# A helical minibinder for a eukaryotic peptidylprolyl isomerase

The starting design is a 73-residue, three-helix minibinder set against a eukaryotic peptidylprolyl isomerase, possibly just one domain of it. All structures and outcomes here are computed predictions, not measurements, and real binding may differ.

Target sequence: MPKTVLDKIISAIDTLADPLGASRPAIAKCVKETHGELSAALLKKALAQGVTKGKLIQQGQRFSIPGVIIAPAEEVMVQKTVIKPGDSSQCAAEGDEVDVAYKGTLDSDGSQFDRAAHFKFTLGAGDVIKGWDRGVLGMCVGERARLVVPPKLGYGKRGSGSEIPGDSTLIFDITLNRIL

Starting design: NKEREIYRKNYEKAAERSLERYKKVKDKKKQLRALQYYRLSLVFVVFYKGSPTEEDIEKLKEAQKLIKEVEKQ

Co-folded model of the target and the binder:
Amino acid sequence: MPKTVLDKIISAIDTLADPLGASRPAIAKCVKETHGELSAALLKKALAQGVTKGKLIQQGQRFSIPGVIIAPAEEVMVQKTVIKPGDSSQCAAEGDEVDVAYKGTLDSDGSQFDRAAHFKFTLGAGDVIKGWDRGVLGMCVGERARLVVPPKLGYGKRGSGSEIPGDSTLIFDITLNRIL
Amino acid sequence: NKEREIYRKNYEKAAERSLERYKKVKDKKKQLRALQYYRLSLVFVVFYKGSPTEEDIEKLKEAQKLIKEVEKQ
């Protein structure tokens, strides 16, 4: 059987093996290197057809193959930006009891809804919002980071109390004080 | 860059610690949680690397296999 454009795309995604899914530019580059140039129009059409036929999964700007290792889509990951690095010899992992300092603000208007100098929780236990269990994972002692927590990883459609409306994106400035 | 390398190493350490916790705990729910975070940490390793190696893929496949085995009882 001759290789279709979709077959070349699947081969490229398999070769790239990105657990977050492969971007269109990455697929185009890989196809060019292994199968020859493919026009942008043909690539876009074949990607759309692959998704429609259930041969590909699209999550945001990335494509993957059903049944292969798939990481969470970008919209389910916490965006984390390092403000101040920490001690890389002491990183937080699942099961650690951690002490954090934080300030939480609403992305929508910058209003502060919470802060603390010391707050303790067990990482990964589900005792805090998912954005924290995922965002504090891998932080170093002394590290200060900004977390952008989408509603799905925060308080969802319900919000929390009077200060956090439903569907709120939350911005946390968070410091890992210590691992107990 | 340098920051990405630091985080890659942090998540490698986190993965190792989660895998060790899986081996130590007896409770099914705690085993699943440890394995789920083992896998999640490995995903972050790949994210900060930019692309996985064959070893990274093998570890991710093994993590998923272990999760399924524990889920079956």

The binder's first helix runs from target Lys80 and Val82 toward the acidic Glu94 and Asp96. Its second helix lays Tyr37, Leu40 and Phe44 against target Leu137, then continues toward target Met77 and Leu20. The following loop and third helix reach target Ala17 to Pro19. Each variant is made from, and compared with, the best design so far, called the template.

## 1. A34K and Q64F

Binder Ala34 in helix 2 only grazes target Glu94, as Gln64 in helix 3 does target Ile69. With both replaced, the variant ranks lower and is set aside. The model cannot place it reliably, so the contacts do not say which substitution is responsible.

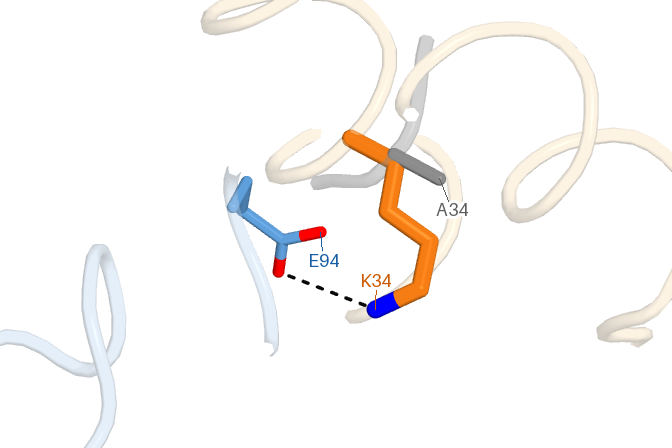
A34K beside target Glu94, with the old side chain gray, the new one orange and the target blue. Each close-up shows one of several predicted models, with close polar atoms joined by dashes; only those that persist from model to model count as bonds in the text.

## 2. R17F

Arg17 in helix 1 hydrogen-bonds to the backbone of target Cys91, rests on Ala93 and forms a salt bridge with Asp96. The phenylalanine variant is predicted to bind far worse, and the template stands. No dependable pose emerges, but a rigid, uncharged ring probably suits this partly polar site poorly.

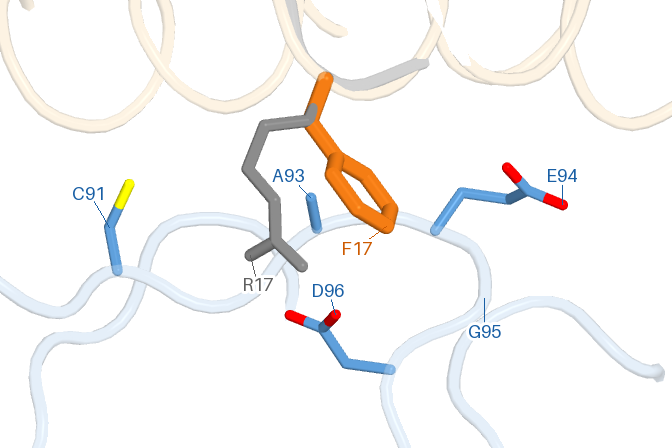
R17F laid onto the earlier pose, with target Cys91, Ala93 and Asp96.

## 3. R33E and K61E

Binder Arg33 lies against target Glu94 and Ala125, pairing with the glutamate's charge, while binder Lys61 has no lasting contact. Reversing both charges puts the variant far behind in the prediction, and neither change is kept. Its placement is uncertain. Repulsion from target Glu94 is a natural suspect, though the two substitutions are not separated.

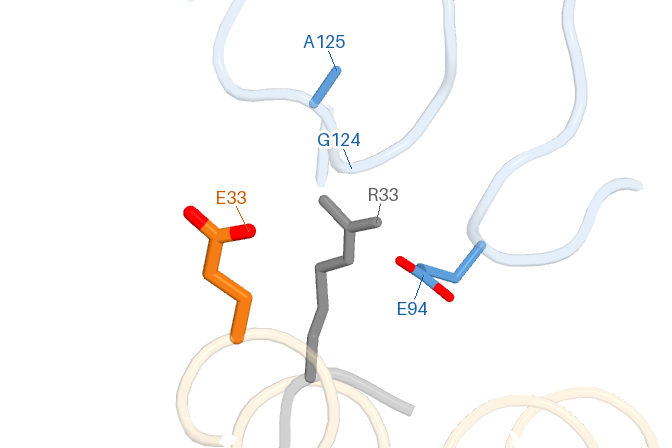
R33E with target Glu94, Gly124 and Ala125.

## 4. A34K

Binder Ala34, at the fringe of target Glu94, now changes alone. This variant ranks higher and becomes the template.

Lys34 packs against the glutamate and makes a salt bridge with it, presumably supplying the reach and charge that alanine lacks. Binder Arg21 meanwhile leaves target Gly95 and moves its salt bridge from Glu94 to Asp96. Since the lysine helps by itself, the loss in variant 1 points to Q64F, alone or in combination.

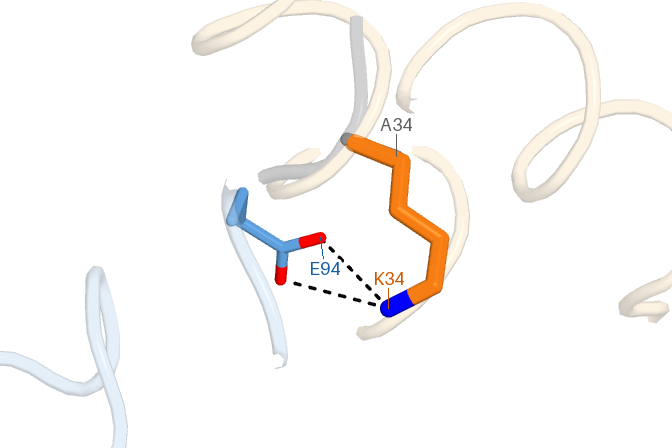
A34K next to target Glu94.

## 5. A14V and L60F

In the template, Ala14 sits on target Ala93, and Leu60 just brushes target Ile69. Enlarging both is predicted to stabilize the complex, and the pair is carried forward.

Val14 spans target Cys91, Ala93 and Leu137, whereas Phe60 finds no consistent partner, making valine the likelier contributor. The pose also shifts: binder Asn10, Arg39 and Leu40 gain contacts with target Ser88, Glu75 and Arg134, respectively, while binder Tyr7 lets go of target Lys80 and Glu143.

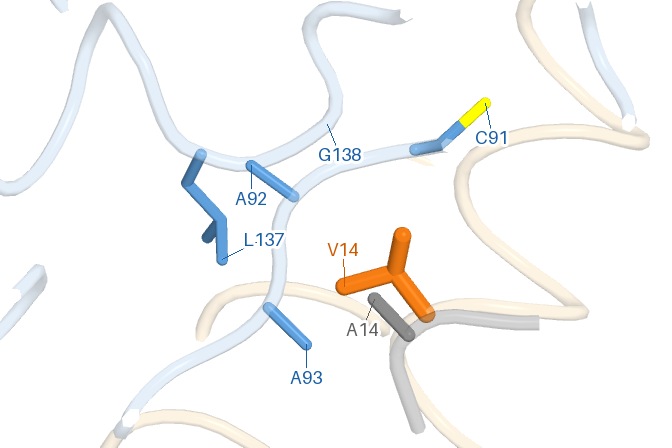
A14V among target Cys91, Ala93 and Leu137.

## 6. S18N and I57L

Binder Ser18 makes only glancing contact with target Ala93 and Glu94, and binder Ile57 now leans on target Leu20. The double substitution is inferior by the score and is dropped. Asn18 adds a hydrogen bond to the backbone of target Glu94, but Leu57 loses its hold on the target. The lost packing may outweigh the new bond, although either change could be at fault.

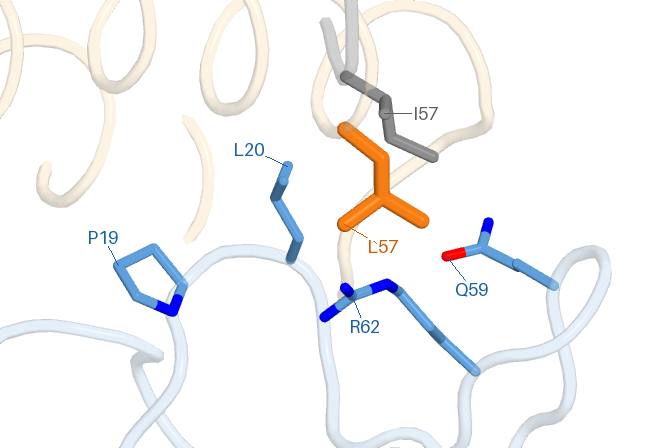
I57L with target Pro19, Leu20, Gln59 and Arg62.

## 7. Y11L and R21V

Binder Tyr11 covers target Leu137 and Gly138 and hydrogen-bonds to Lys80 and the Leu137 backbone. Binder Arg21 engages the backbone of target Glu94 and the charge of Asp96. With aliphatic residues at both positions, the design ranks far lower, leaving the template unchanged.

Leu11 retains only packing against target Leu137, Val21 has no steady contact, and the binder shifts. Neither side chain can form hydrogen bonds, so the likely cost is the loss of polar anchors at two points along helix 1.

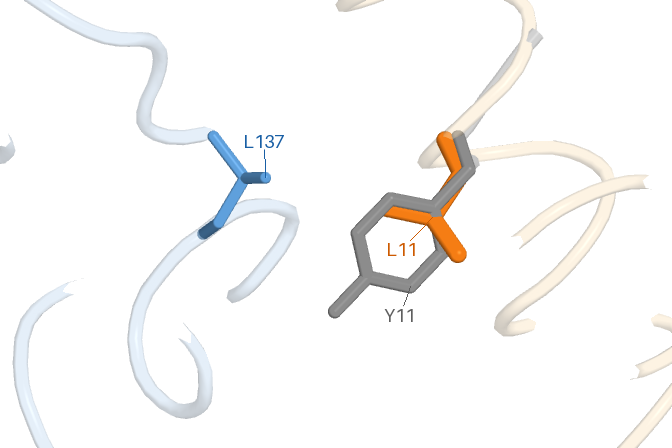
Y11L with target Leu137, the old binder laid onto the new pose.

## 8. V14A

This reversion trims binder Val14, which touches target Cys91, Ala93 and Leu137, while leaving binder Phe60 in place. It comes out behind in the prediction, so valine stays. Alanine reaches only target Ala93, and a regained hydrogen bond from binder Lys13 to the target Ser88 backbone does not compensate. This isolates a benefit of valine, probably from filling the hydrophobic space more fully.

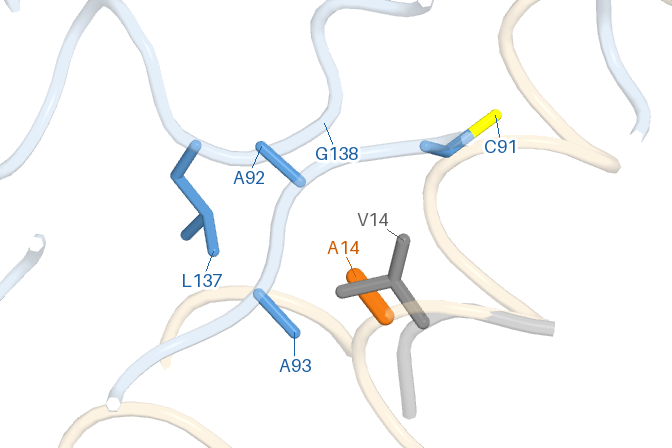
V14A with target Cys91, Ala93 and Leu137.

## 9. L40A and I57V

Two binder side chains are shortened: Leu40, which lies on target Arg134 and Leu137, and Ile57, which meets target Leu20. Together they are predicted to destabilize the complex greatly, and both changes are discarded. The model finds no convincing arrangement. A gap at central position 40 is a plausible cause, but I57V may contribute.

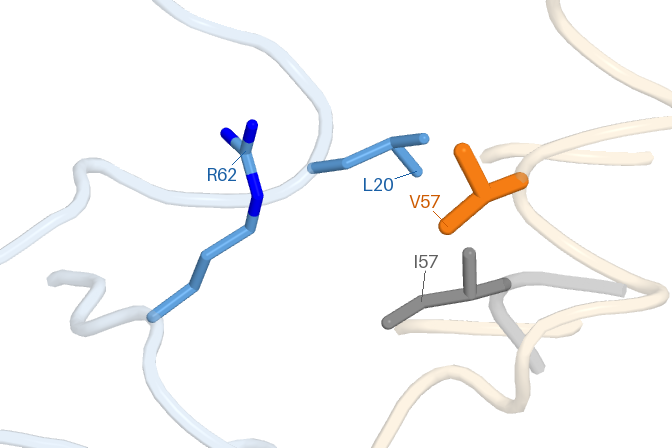
I57V near target Leu20 and Arg62.

## 10. R17K

Binder Arg17 still contacts target Cys91, Ala93 and Asp96. With lysine in its place the design ranks about the same, and the template keeps arginine.

Lys17 rests on target Ala93 without the hydrogen bond or the salt bridge, so those bonds appear dispensable here. Their loss alone is thus a weak explanation for R17F. A flexible, positively charged chain near an acidic surface may be what counts.

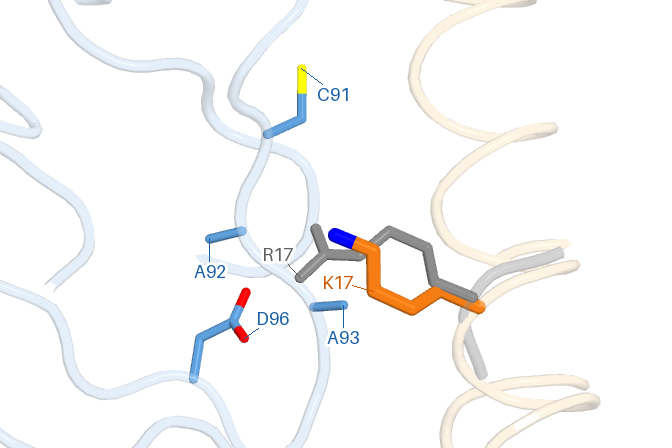
R17K with target Cys91, Ala92, Ala93 and Asp96.

## 11. L40H and Y48W

Binder Leu40, against target Arg134 and Leu137, changes along with Tyr48, which scarcely reaches target Lys80. By the score the result is far inferior, and it is not retained. There is no trustworthy pose to inspect. A polar histidine may be a poor partner for target Leu137, though the bulky tryptophan cannot be excluded.

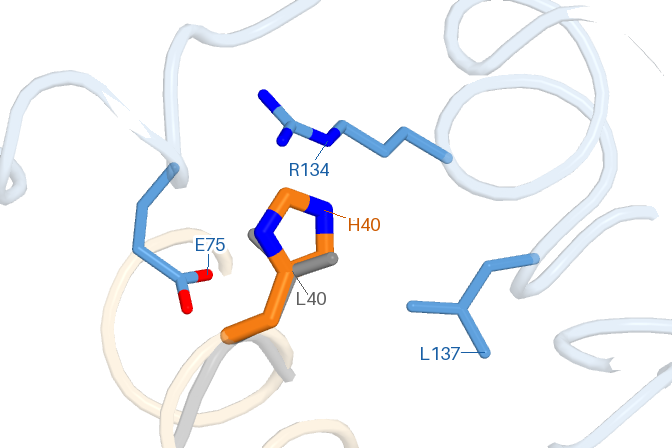
L40H laid onto the earlier pose, with target Glu75, Arg134 and Leu137.

## 12. V43Q and Y48M

Val43 in helix 2 nestles against target Ala71 and Met77, while binder Tyr48 is at the edge of target Lys80. This variant is predicted to bind much worse, so the template holds. Gln43 merely skims target Pro72, and Met48 has no regular contact. A longer, polar side chain probably fits valine's nonpolar site badly, although position 48 changes too.

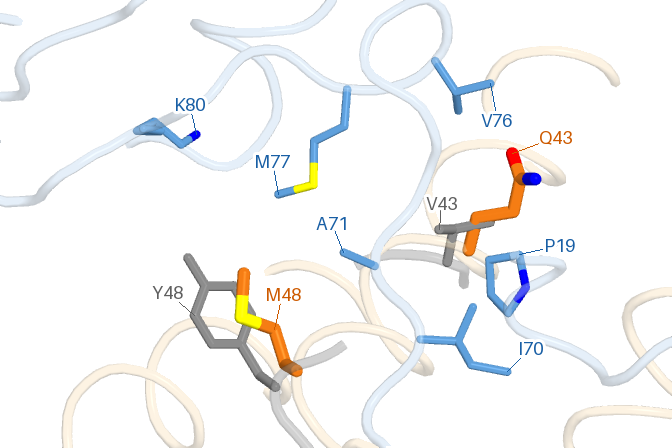
V43Q and Y48M with target residues including Ala71, Met77 and Lys80.

## 13. N10D and L40F

Binder Asn10 hydrogen-bonds to target Ser88 and touches Cys91 and Cys140; binder Leu40 sits on target Arg134 and Leu137. The variant falls far behind in the prediction and is abandoned.

Its position on the target is unresolved. Aspartate could be costly to bury, and phenylalanine could crowd the center of the interface. Alanine, histidine and phenylalanine at position 40 all accompany large losses, which suggests a close fit for leucine, but each comes with a second substitution.

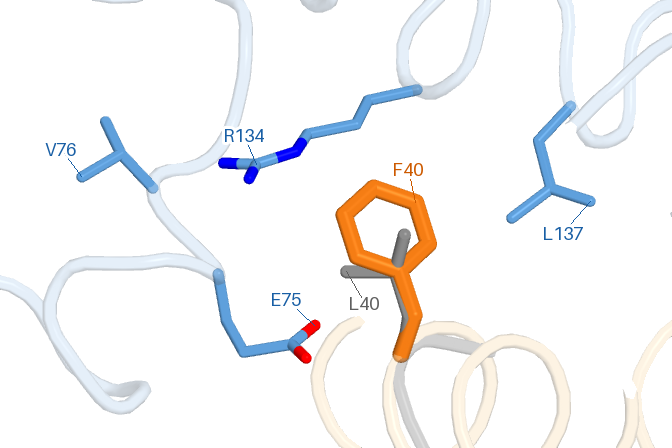
L40F laid onto the earlier pose, with target Glu75, Val76, Arg134 and Leu137.

## 14. N10I and V46I

Isoleucine replaces both binder Asn10, with its contacts to target Ser88, Cys91 and Cys140, and binder Val46, which has no stable contact in this template. The design comes out ahead in the prediction and takes over as template.

Ile10 gives up the hydrogen bond but packs against target Ser88, Cys91, Gly138 and Cys140, and Ile46 reaches target Pro19. The pose shifts, bringing binder Leu40 onto target Val76, Val43 onto target Leu20, and the Gly50 backbone into a hydrogen bond with target Arg62. Some contacts go, including the salt bridge from binder Arg39 to target Glu75. Better hydrophobic packing is a reasonable explanation, with neither substitution singled out.

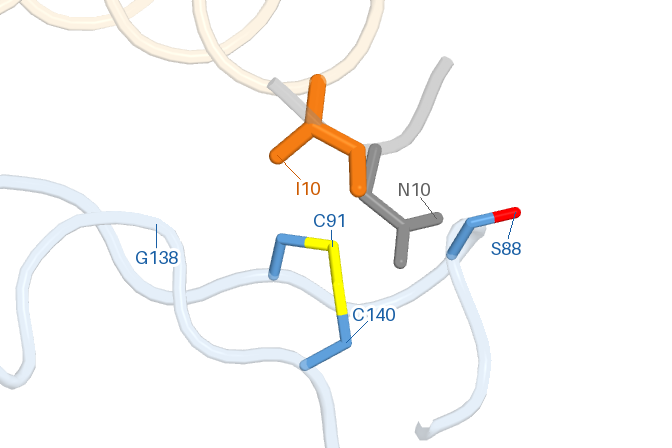
N10I among target Ser88, Cys91, Gly138 and Cys140.

## 15. P52E

Pro52, in the binder loop after helix 2, rests against target Asp18. Glutamate here is predicted to destabilize the complex, so proline remains. Glu52 makes no persistent contact, and the newly gained contacts of binder Leu40, Val43 and Gly50 disappear. Proline may hold the loop in shape, and glutamate may also be repelled by the target aspartate.

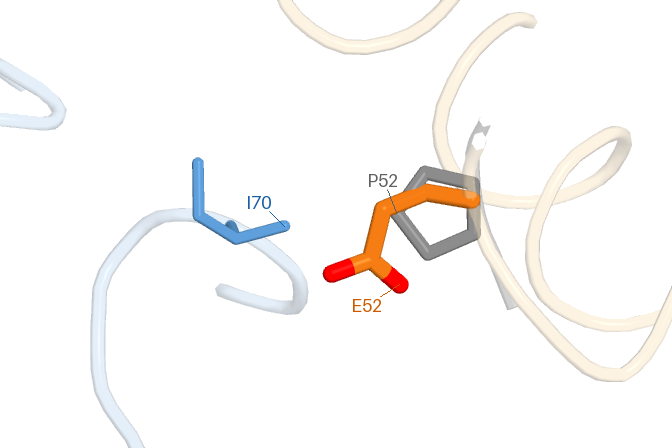
P52E with target Ile70, the old binder laid onto the new pose.

## 16. R21N and Y37N

Binder Arg21 bonds to target Glu94 and Asp96, while the ring of binder Tyr37 spreads over target Glu94, Gly124, Asp133 and Leu137. With asparagine at both sites, the variant ranks far lower and is not adopted.

Both asparagines make hydrogen bonds, Asn21 to target Glu94 and Asn37 to the target Gly124 backbone. However, the salt bridge to target Asp96 and the ring's packing on Asp133 and Leu137 are gone. Short polar side chains apparently cannot replace that combination of charge and buried surface.

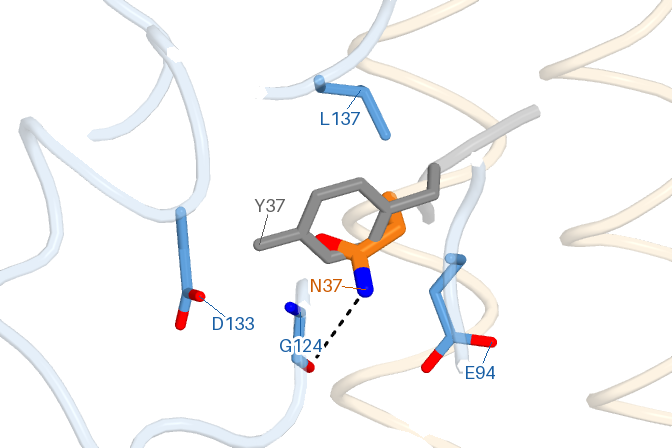
Y37N with target Glu94, Gly124, Asp133 and Leu137.

## The final design and what the target favors

The best design is variant 14, which carries N10I, A14V, A34K, V46I and L60F. It ranks far higher than the start, and its interface is predicted with confidence.

Final design: NKEREIYRKIYEKVAERSLERYKKVKDKKKQLRKLQYYRLSLVFVIFYKGSPTEEDIEKFKEAQKLIKEVEKQ

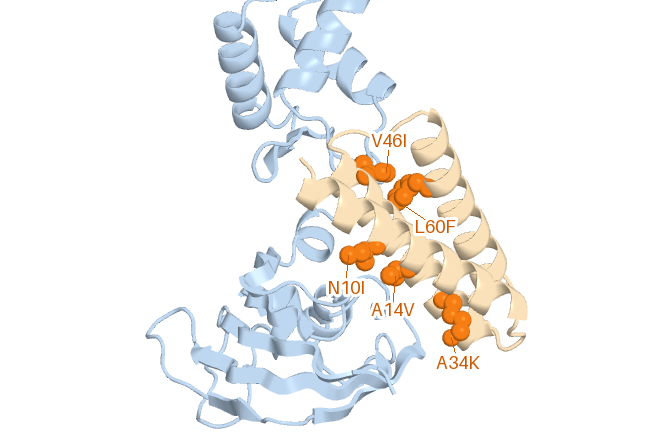
The final complex, with the target pale blue, the binder pale orange and side chains that differ from the start as orange spheres.

The predictions favor a hydrophobic center around target Leu137, built from binder Tyr11, Val14, Tyr37, Leu40 and Phe44. Valine is preferred to alanine at 14, while the case for the tyrosines and leucine rests on paired substitutions, and Phe44 is untested. Nonpolar packing extends to either side, with Ile10 by target Cys91 and Cys140, and with Val43, Ile46, Phe47 and Pro52 along target Asp18 to Leu20.

Near target Glu94 and Asp96, the predictions favor long, positively charged binder side chains: arginine or lysine at 17, lysine at 34 and, less certainly, arginine at 21 and 33. They disfavor phenylalanine at 17 and glutamate at 52. The paired substitutions also argue against acidic residues at 10 or 33, glutamine at 43, phenylalanine at 64, and replacing Leu40 or the central tyrosines, even when a new hydrogen bond results.